# Substitutions in a nanobody designed against a Lactobacillaceae response regulator

The target was a response regulator from Lactobacillaceae, possibly a single domain of it.

Target sequence: MLNVMIVDDEYMLLRGYRKIIDWAALGLEIKITEQNPLTALLQLQETPIDILISDMNMPELDGPSFVAQAKEIQPEMALIVISGYSDFDYVKAGLKQGAVNYLKKPVDTDELVEALQSAIKHIEKQKNYQQMADLAMQAQTRALLQSTDTQNGKNLMQKL

Starting nanobody, numbered sequentially along the chain: DVQLQASGGGSVQAGGSLRLSCVASQNLSPNVIGGWYRQVPGSQRERVALIIGDATLYAGSVEGRFTISRDNAKNSIYLQMNNLKPEDSAVYYCRAGPRNAYWGQGTQVTVSS

Computed backbone of the complex, before any changes:
């Protein structure tokens, strides 16, 4: 099960998201719904989240500042942004933080499912890249260990 | 770099109170996460309390007994510990920051039954 956090200052929207799709059928669990972005940042300190769904227009901490701090706490989260079209700066901030999808309010069920499926694929792609990077690191480390104590070994270690 | 100095630990009887202080070497933004963690030898460090702005989060074992606060003018984060229990005995560490936090050195709290 992948963990989902949904942050939106509108309580009725948070309740509505639970009802409009079958999260368990997608392999997802809504771990946290939160109206206050400052409280959400504290919860991210202790609770692993795979997918963050965030509104960008919130009163206590604006969405761009929130998503930036959230990604600093857990950099590997897939980010889905929810906002209106007229909020160009919010779209731009989401892209800066690597948002995998942008949803326009009011959120359509099919669009939400597609965004979630894209986030799941993004998470799997990141795992594959990390696995390939680890294999490349092992190969470079093996080459260094096979070399004599030379400048080539020092240069390889600096690249790592 | 920010340095954190923790103080206020000591020995008390069960039911007693202590107040821990954590002073930062630099002025921290109100939107920097502050907190207190504790560690018993042989165990992992556990969260006690966190604060950012007006938002707080407590471990269930300390809720109602401990209060975290901050004084931005003094660059300080406090932990008021009331109704202390022997299970609260640990080294207490303060922290500031999101993922790559700055940590203070520990201050020992010992609660006698």
């Amino acid at each position: 099960m992948l963990n989902v956090m949904i942050v939106d200052d509108e309580y009725m929207l948070l309740r509505g998201y639970r009802k409009i799709i079958d999260w368990a059928a997608l392999g997802l669990e809504i771990k946290i719904t939160e109206q206050n972005p400052l409280t959400a940042l504290l919860q991210l300190q202790e609770t692993p989240i795979d997918i963050l769904i965030s509104d960008m227009n919130m009163p206590e901490l604006d969405g761009p500042s929130f998503v930036a701090q959230a990604k600093e706490i857990q950099p590997e989260m897939a980010l889905i942004v929810i906002s209106g079209y007229s909020d160009f700066d919010y779209v731009k901030a989401g892209l800066k933080q690597g948002a995998v999808n942008y949803l326009k309010k009011p959120v359509d069920t099919d669009e939400l499912v597609e965004a979630l499926q894209s986030a799941i694929k993004h998470i799997e792609k990141q795992k594959n890249y990390q696995q390939m990077a680890d294999l490349a690191m092992q190969a470079q480390t093996r080459a260094l260990l096979q070399s004599t104590d030379t400048q080539n070994g020092k240069n390889l270690m600096q690249k790592l | 770099d920010v340095q954190l100095q923790a103080s206020g630990g000591g020995s008390v009887q069960a039911g007693g109170s202590l107040r821990l202080s954590c002073v930062a070497s630099q002025n921290l933004s109100p939107n920097v996460i502050g907190g207190w963690y504790r560690q018993v030898p042989g165990s992992q460090r556990e969260r006690v309390a966190l604060i950012i702005g007006d938002a707080t989060l407590y471990a269930g074992s300390v809720e109602g007994r401990f209060t975290i606060s901050r004084d931005n003018a003094k660059n300080s984060i406090y932990l008021q510990m009331n109704n202390l229990k022997p299970e609260d005995s640990a080294v207490y560490y303060c922290r500031a920051g999101p993922r790559n936090a700055y940590w203070g050195q520990g201050t020992q709290v010992t609660v006698s039954s």

All structures and binding changes below came from a model's predictions, and none was measured.

## Variant 1

R to T at position 99 replaced a CDR3 arginine that rested against target P75. Predicted recognition of the target was poorer than in the baseline, the starting design. The complex could not be modelled reliably; threonine may have been too short to reach the same surface.

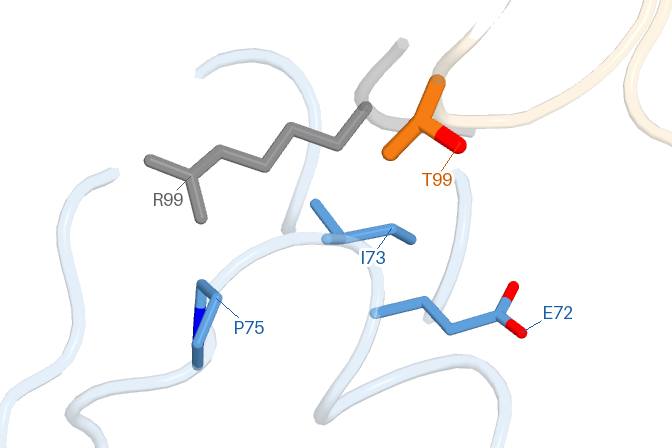
R to T at position 99 near target E72, I73 and P75, with the old side chain gray, the new one orange and target residues blue. Dashes in these pictures mark polar contacts in a single prediction; a bond that most other predictions lack is treated as absent in the text.

## Variant 2

N to L at position 31 changed a CDR1 residue that grazed target L38, L61 and Q69. The variant's predicted affinity decreased. Its placement was uncertain, and such faint original contacts did not explain the loss.

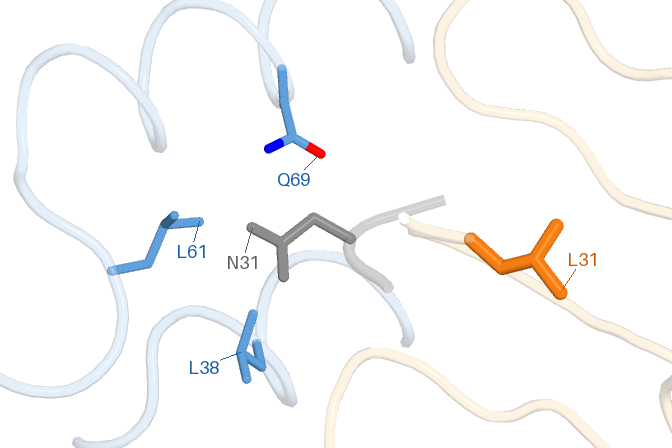
N to L at position 31, overlaid on the earlier pose, with target L38, L61 and Q69.

## Variant 3

I to V at position 33 was paired with R to P at position 99. In CDR1, I33 had pressed against target L42 and Q45, while R99 met target P75. Binding dropped sharply, per the model, and no dependable pose emerged. Either a shorter side chain at 33 or a stiffer CDR3 could have been responsible.

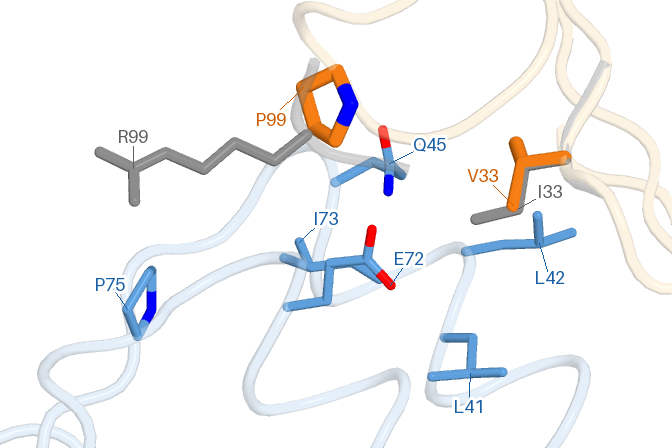
The substitutions at 33 and 99, overlaid on the earlier pose, with target L41, L42, Q45, E72, I73 and P75.

## Variant 4

N to L at position 31 returned alongside I to L at position 52, where the CDR2 isoleucine lay against target L38 and L42. The pair strengthened predicted binding and became the baseline.

Binder L52 kept both contacts and added target L41. Binder L31 only brushed target Q69, and binder P98 lost its backbone hydrogen bond to target Q45. Since L31 alone had fared worse, the gain probably came from L52, whose branching seemed better suited to the leucines on this target helix.

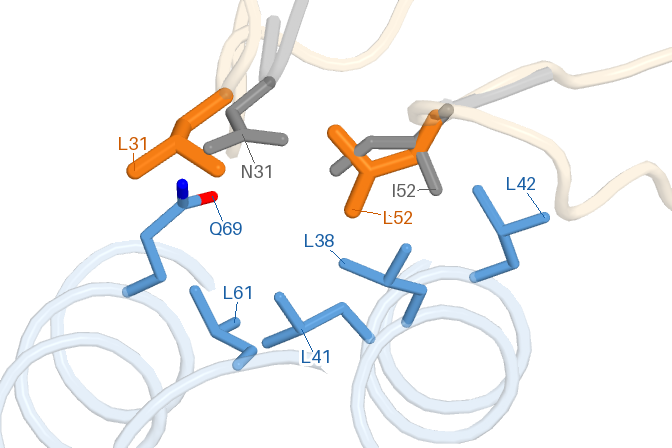
I to L at position 52 and N to L at position 31, with target L38, L41, L42, L61 and Q69.

## Variant 5

G to L at position 53 added a side chain where CDR2 skimmed target L38. With it in place, predicted binding stayed about level, and the baseline was kept. The leucine settled against target L38, but extra nonpolar contact there apparently added little.

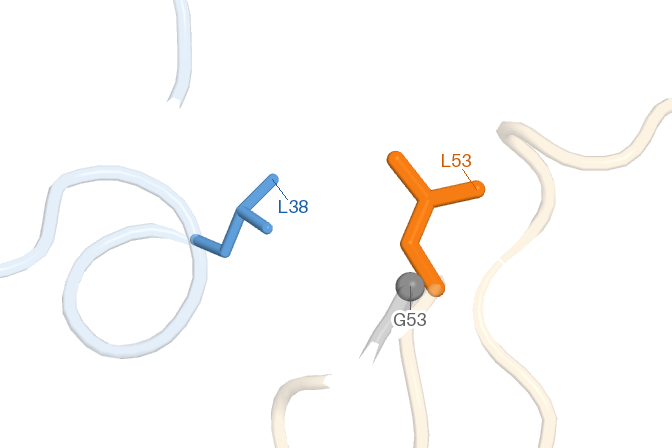
G to L at position 53, beside target L38.

## Variant 6

P to V at position 98 replaced a CDR3 proline that sat against target I73. Benchmarked against the baseline, the variant ranked far lower for predicted binding and had no reliable pose. Valine is also nonpolar, so the proline ring's hold on the loop's shape probably mattered.

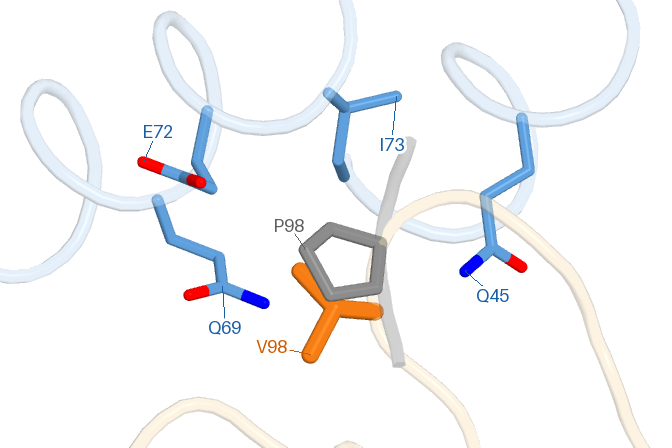
P to V at position 98, with target Q45, Q69, E72 and I73.

## Variant 7

I to L at position 33 rearranged the side chain lying on target L42 and Q45. Predicted recognition was much poorer than in the baseline, and the binder could not be placed with confidence. As the two residues are equal in size, the site appeared sensitive to branching.

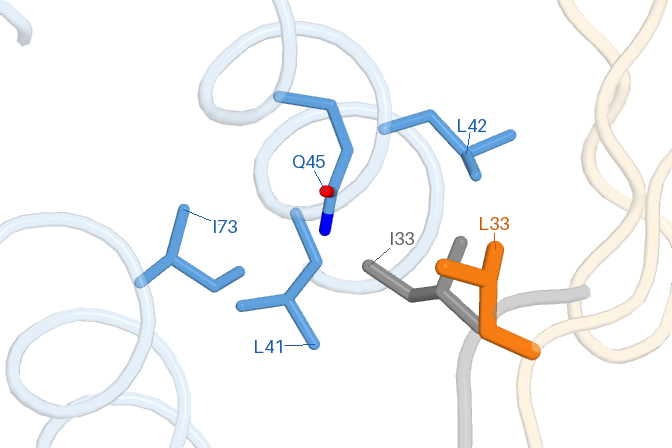
I to L at position 33, with target L41, L42, Q45 and I73.

## Variant 8

CDR1 received L to R at position 31, V to D at position 32 and G to P at position 34. Binder L31 had brushed target Q69; the others had no lasting target contact. Predicted affinity decreased steeply, leaving the pose unresolved. The new charges or the proline may have disturbed the backbone around binder I33.

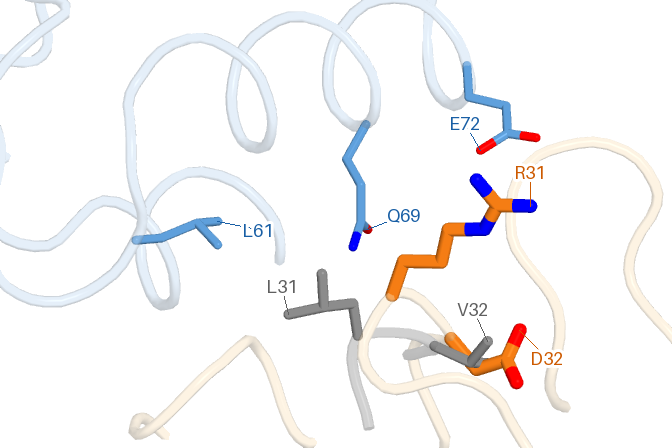
The substitutions at 31 and 32, overlaid on the earlier pose, with target L61, Q69 and E72.

## Variant 9

R to L at position 99 exchanged the arginine beside target P75 for a nonpolar residue. Binding fell heavily, per the model, with no trustworthy pose. Together with the threonine result, this suggested a need for arginine's length or charged tip.

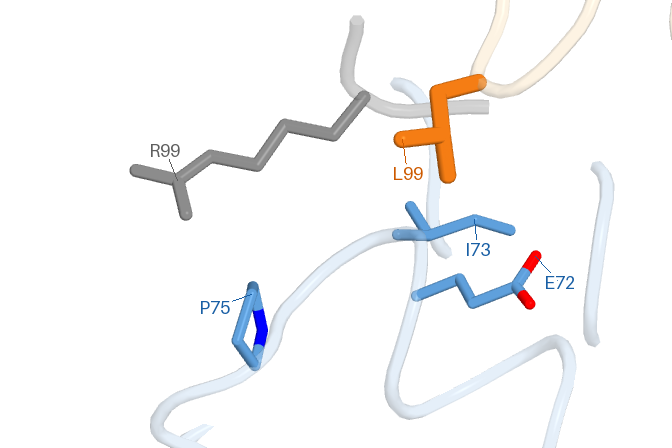
R to L at position 99, with target E72, I73 and P75.

## Variant 10

This variant combined L to S at position 31, I to F at position 33 and T to G at position 56. Binder I33 lay on target L42 and Q45, while binder L31 and T56 (CDR2) lightly met target Q69 and L42, respectively. The set greatly weakened predicted binding and gave no settled complex. Phenylalanine may have crowded the shape-sensitive site at 33, though it was not tested alone.

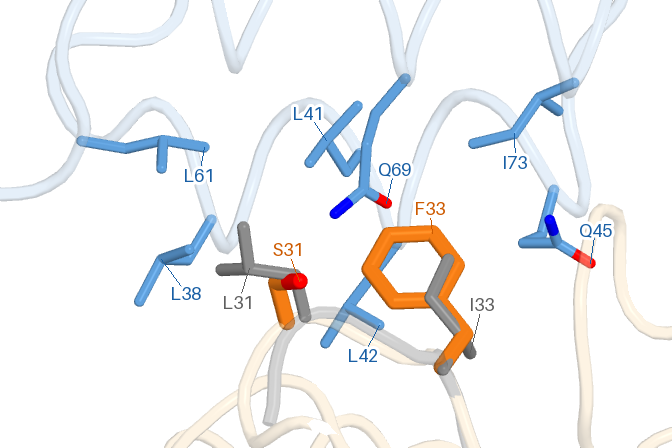
The substitutions at 33 and 31, overlaid on the earlier pose, with target L38, L41, L42, Q45, L61, Q69 and I73.

## Variant 11

L to R at position 31 accompanied P to F at position 98 and R to G at position 99. The old residues had grazed target Q69 and rested on target I73 and P75, respectively. With these in place, predicted binding fell far, and the pose was uncertain. Losing P98 or R99 had each hurt before, making the CDR3 changes plausible causes.

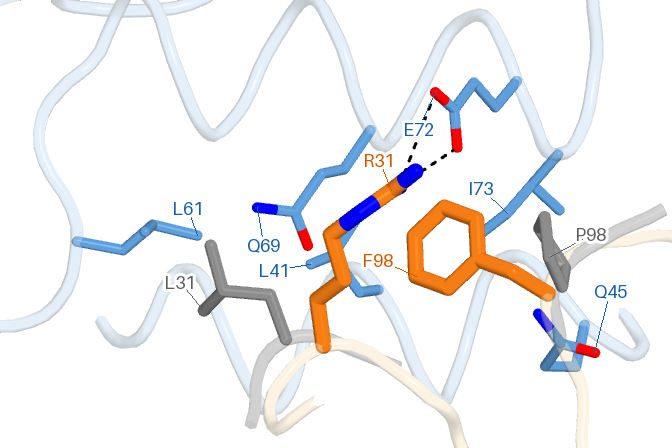
The substitutions at 98 and 31, with target L41, Q45, L61, Q69, E72 and I73.

## Variant 12

R to S at position 95 shortened a CDR3 residue that hydrogen-bonded to target Q45. The variant ranked higher for predicted binding and became the baseline.

Serine made no steady target contact, but target Q45 gained hydrogen bonds from binder N100 and the backbones of binder G97 and R99. Removing the bulky arginine probably let the loop close around the glutamine, whose amide can both donate and accept hydrogen bonds.

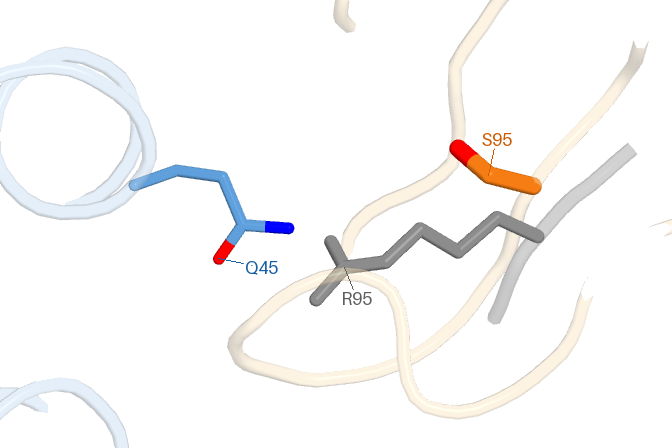
R to S at position 95, near target Q45.

## Variant 13

The substitutions were L to I at position 50, I to P at position 51 and R to E at position 99. In CDR2, L50 contacted target L42, Q45 and E46, and I51 grazed target L42. Binder R99 now lay on target I73 and hydrogen-bonded to target Q45 and the backbone of target E72.

Predicted recognition was far poorer than in the baseline, with no reliable placement. Glutamate may have been repelled by target E72, or proline may have distorted the CDR2 strand.

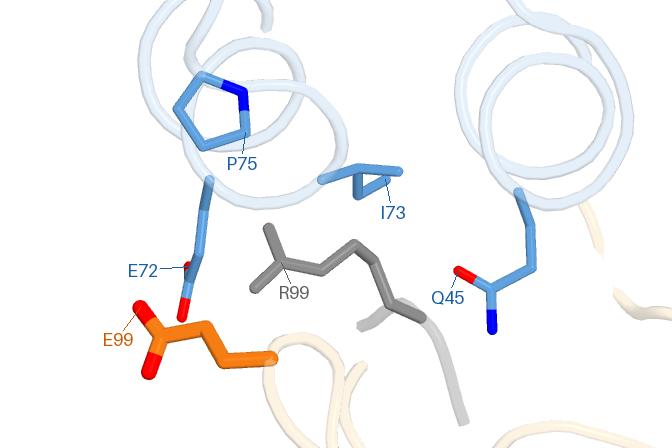
R to E at position 99, overlaid on the earlier pose, with target Q45, E72, I73 and P75.

## Variant 14

V to T at position 32 and G to M at position 34 joined L to A at position 50. Only L50 had steadily touched the target, at L42, Q45 and E46. Predicted affinity increased, and this became the baseline.

Binder A50 retained only target L42, while binder T32 and M34 made no lasting contact. Elsewhere, binder I33 reached target L41, binder L57 reached target T39, and framework R47 hydrogen-bonded to the backbone of target L42. Binder R99 and N100 lost their bonds to target Q45, and R99 left target I73. The smaller alanine may have let the helix sit closer, but no substitution was isolated.

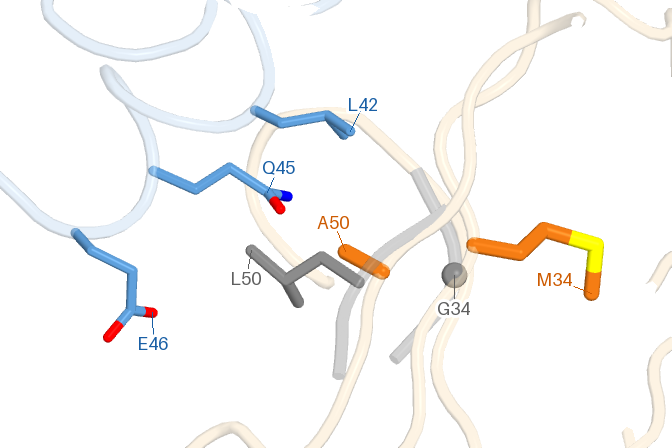
L to A at position 50 and G to M at position 34, with target L42, Q45 and E46.

## Variant 15

G to P at position 97 altered a CDR3 residue whose backbone hydrogen-bonded to target Q45. Binding dropped, per the model. That bond disappeared, and binder P98 lost its hold on target Q45, E72 and I73. The loop probably depended on glycine's small size or flexibility.

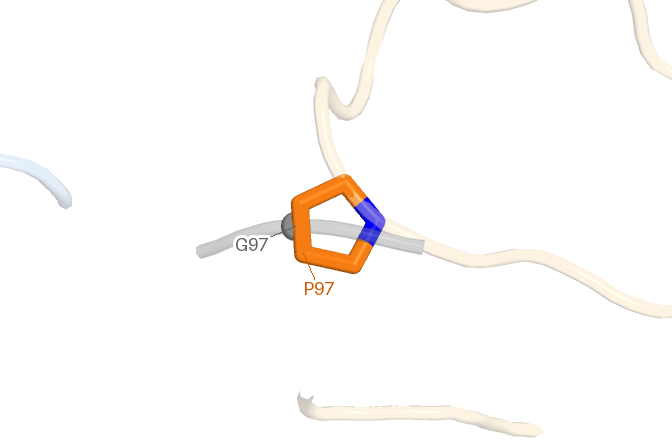
G to P at position 97, with no target residue close enough to be drawn.

## Variant 16

G to H at position 97 put a large side chain on the same glycine bonded to target Q45. It weakened predicted binding severely and left no credible pose. Histidine keeps the backbone NH that proline lacks, so that group alone did not appear sufficient.

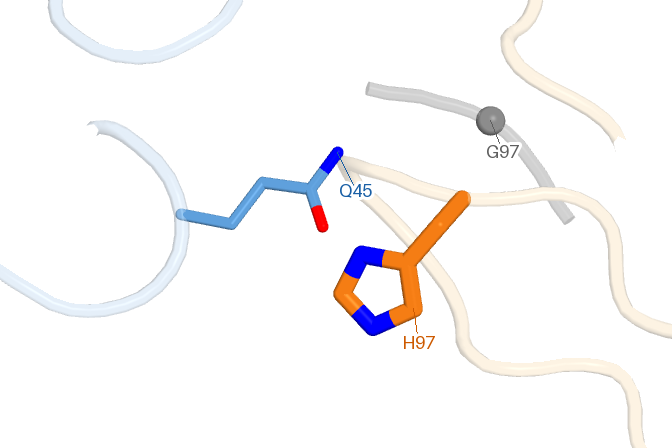
G to H at position 97, near target Q45.

## Variant 17

A to V at position 55 was paired with N to R at position 100. Binder A55 in CDR2 rested on target L38, and binder N100 in CDR3 brushed target Q45. With both in place, predicted binding stayed roughly level, so the baseline was kept.

Binder V55 added target T39. Binder R100 lay along target Q45, hydrogen-bonded to its backbone and formed a salt bridge with target E46. Binder I33 lost target L41, which may have offset these gains.

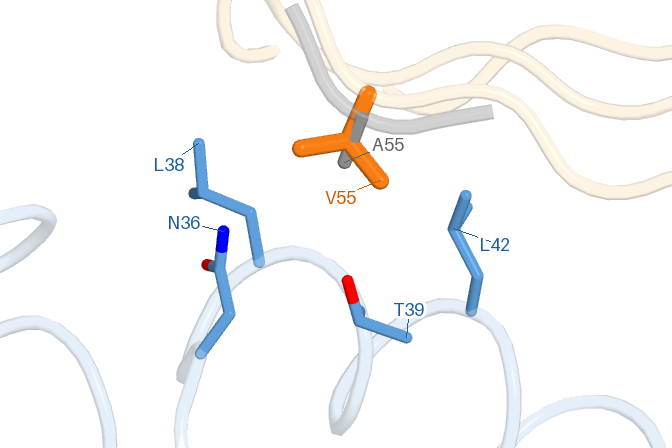
A to V at position 55, with target N36, L38, T39 and L42.

## What the predictions favored

Variant 14 was the best overall, with a confidently modelled interface and far better predicted binding than the start. It carried L31, T32, M34, A50, L52 and S95.

Final sequence: DVQLQASGGGSVQAGGSLRLSCVASQNLSPLTIMGWYRQVPGSQRERVAAILGDATLYAGSVEGRFTISRDNAKNSIYLQMNNLKPEDSAVYYCSAGPRNAYWGQGTQVTVSS

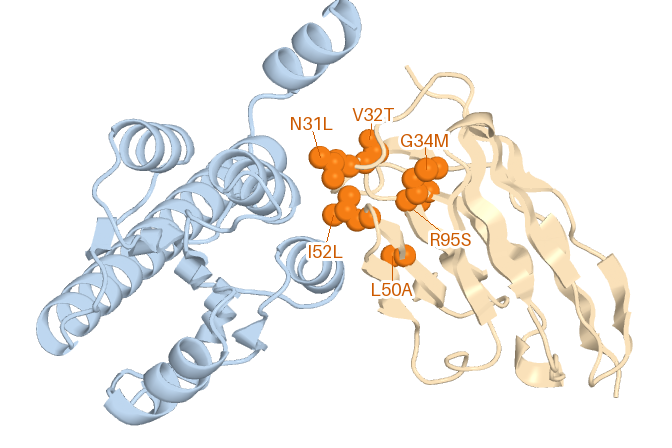
The final complex, with the target pale blue, the binder pale orange and side chains differing from the start as orange spheres.

The predictions favored closely fitted nonpolar side chains over the target helix bearing L38, L41 and L42: isoleucine at binder position 33 and leucine at 52, supported by A50, A55 and L57. Further along that helix, binder R47 supplied a positive charge for target E46 and hydrogen bonds to target Q45 and the L42 backbone.

In CDR3, they favored a small residue at 95 and glycine, proline and arginine at 97 to 99. The backbones of G97 and P98 bonded to target Q45, P98 covered target E72 and I73, and R99 bonded to the backbone of target E72.

The changes to avoid were replacements at binder positions 33 and 97 to 99, even conservative ones, since every variant containing one lost predicted binding. Added bulk at 53, or at 55 and 100 together, made more contacts without a clear predicted benefit.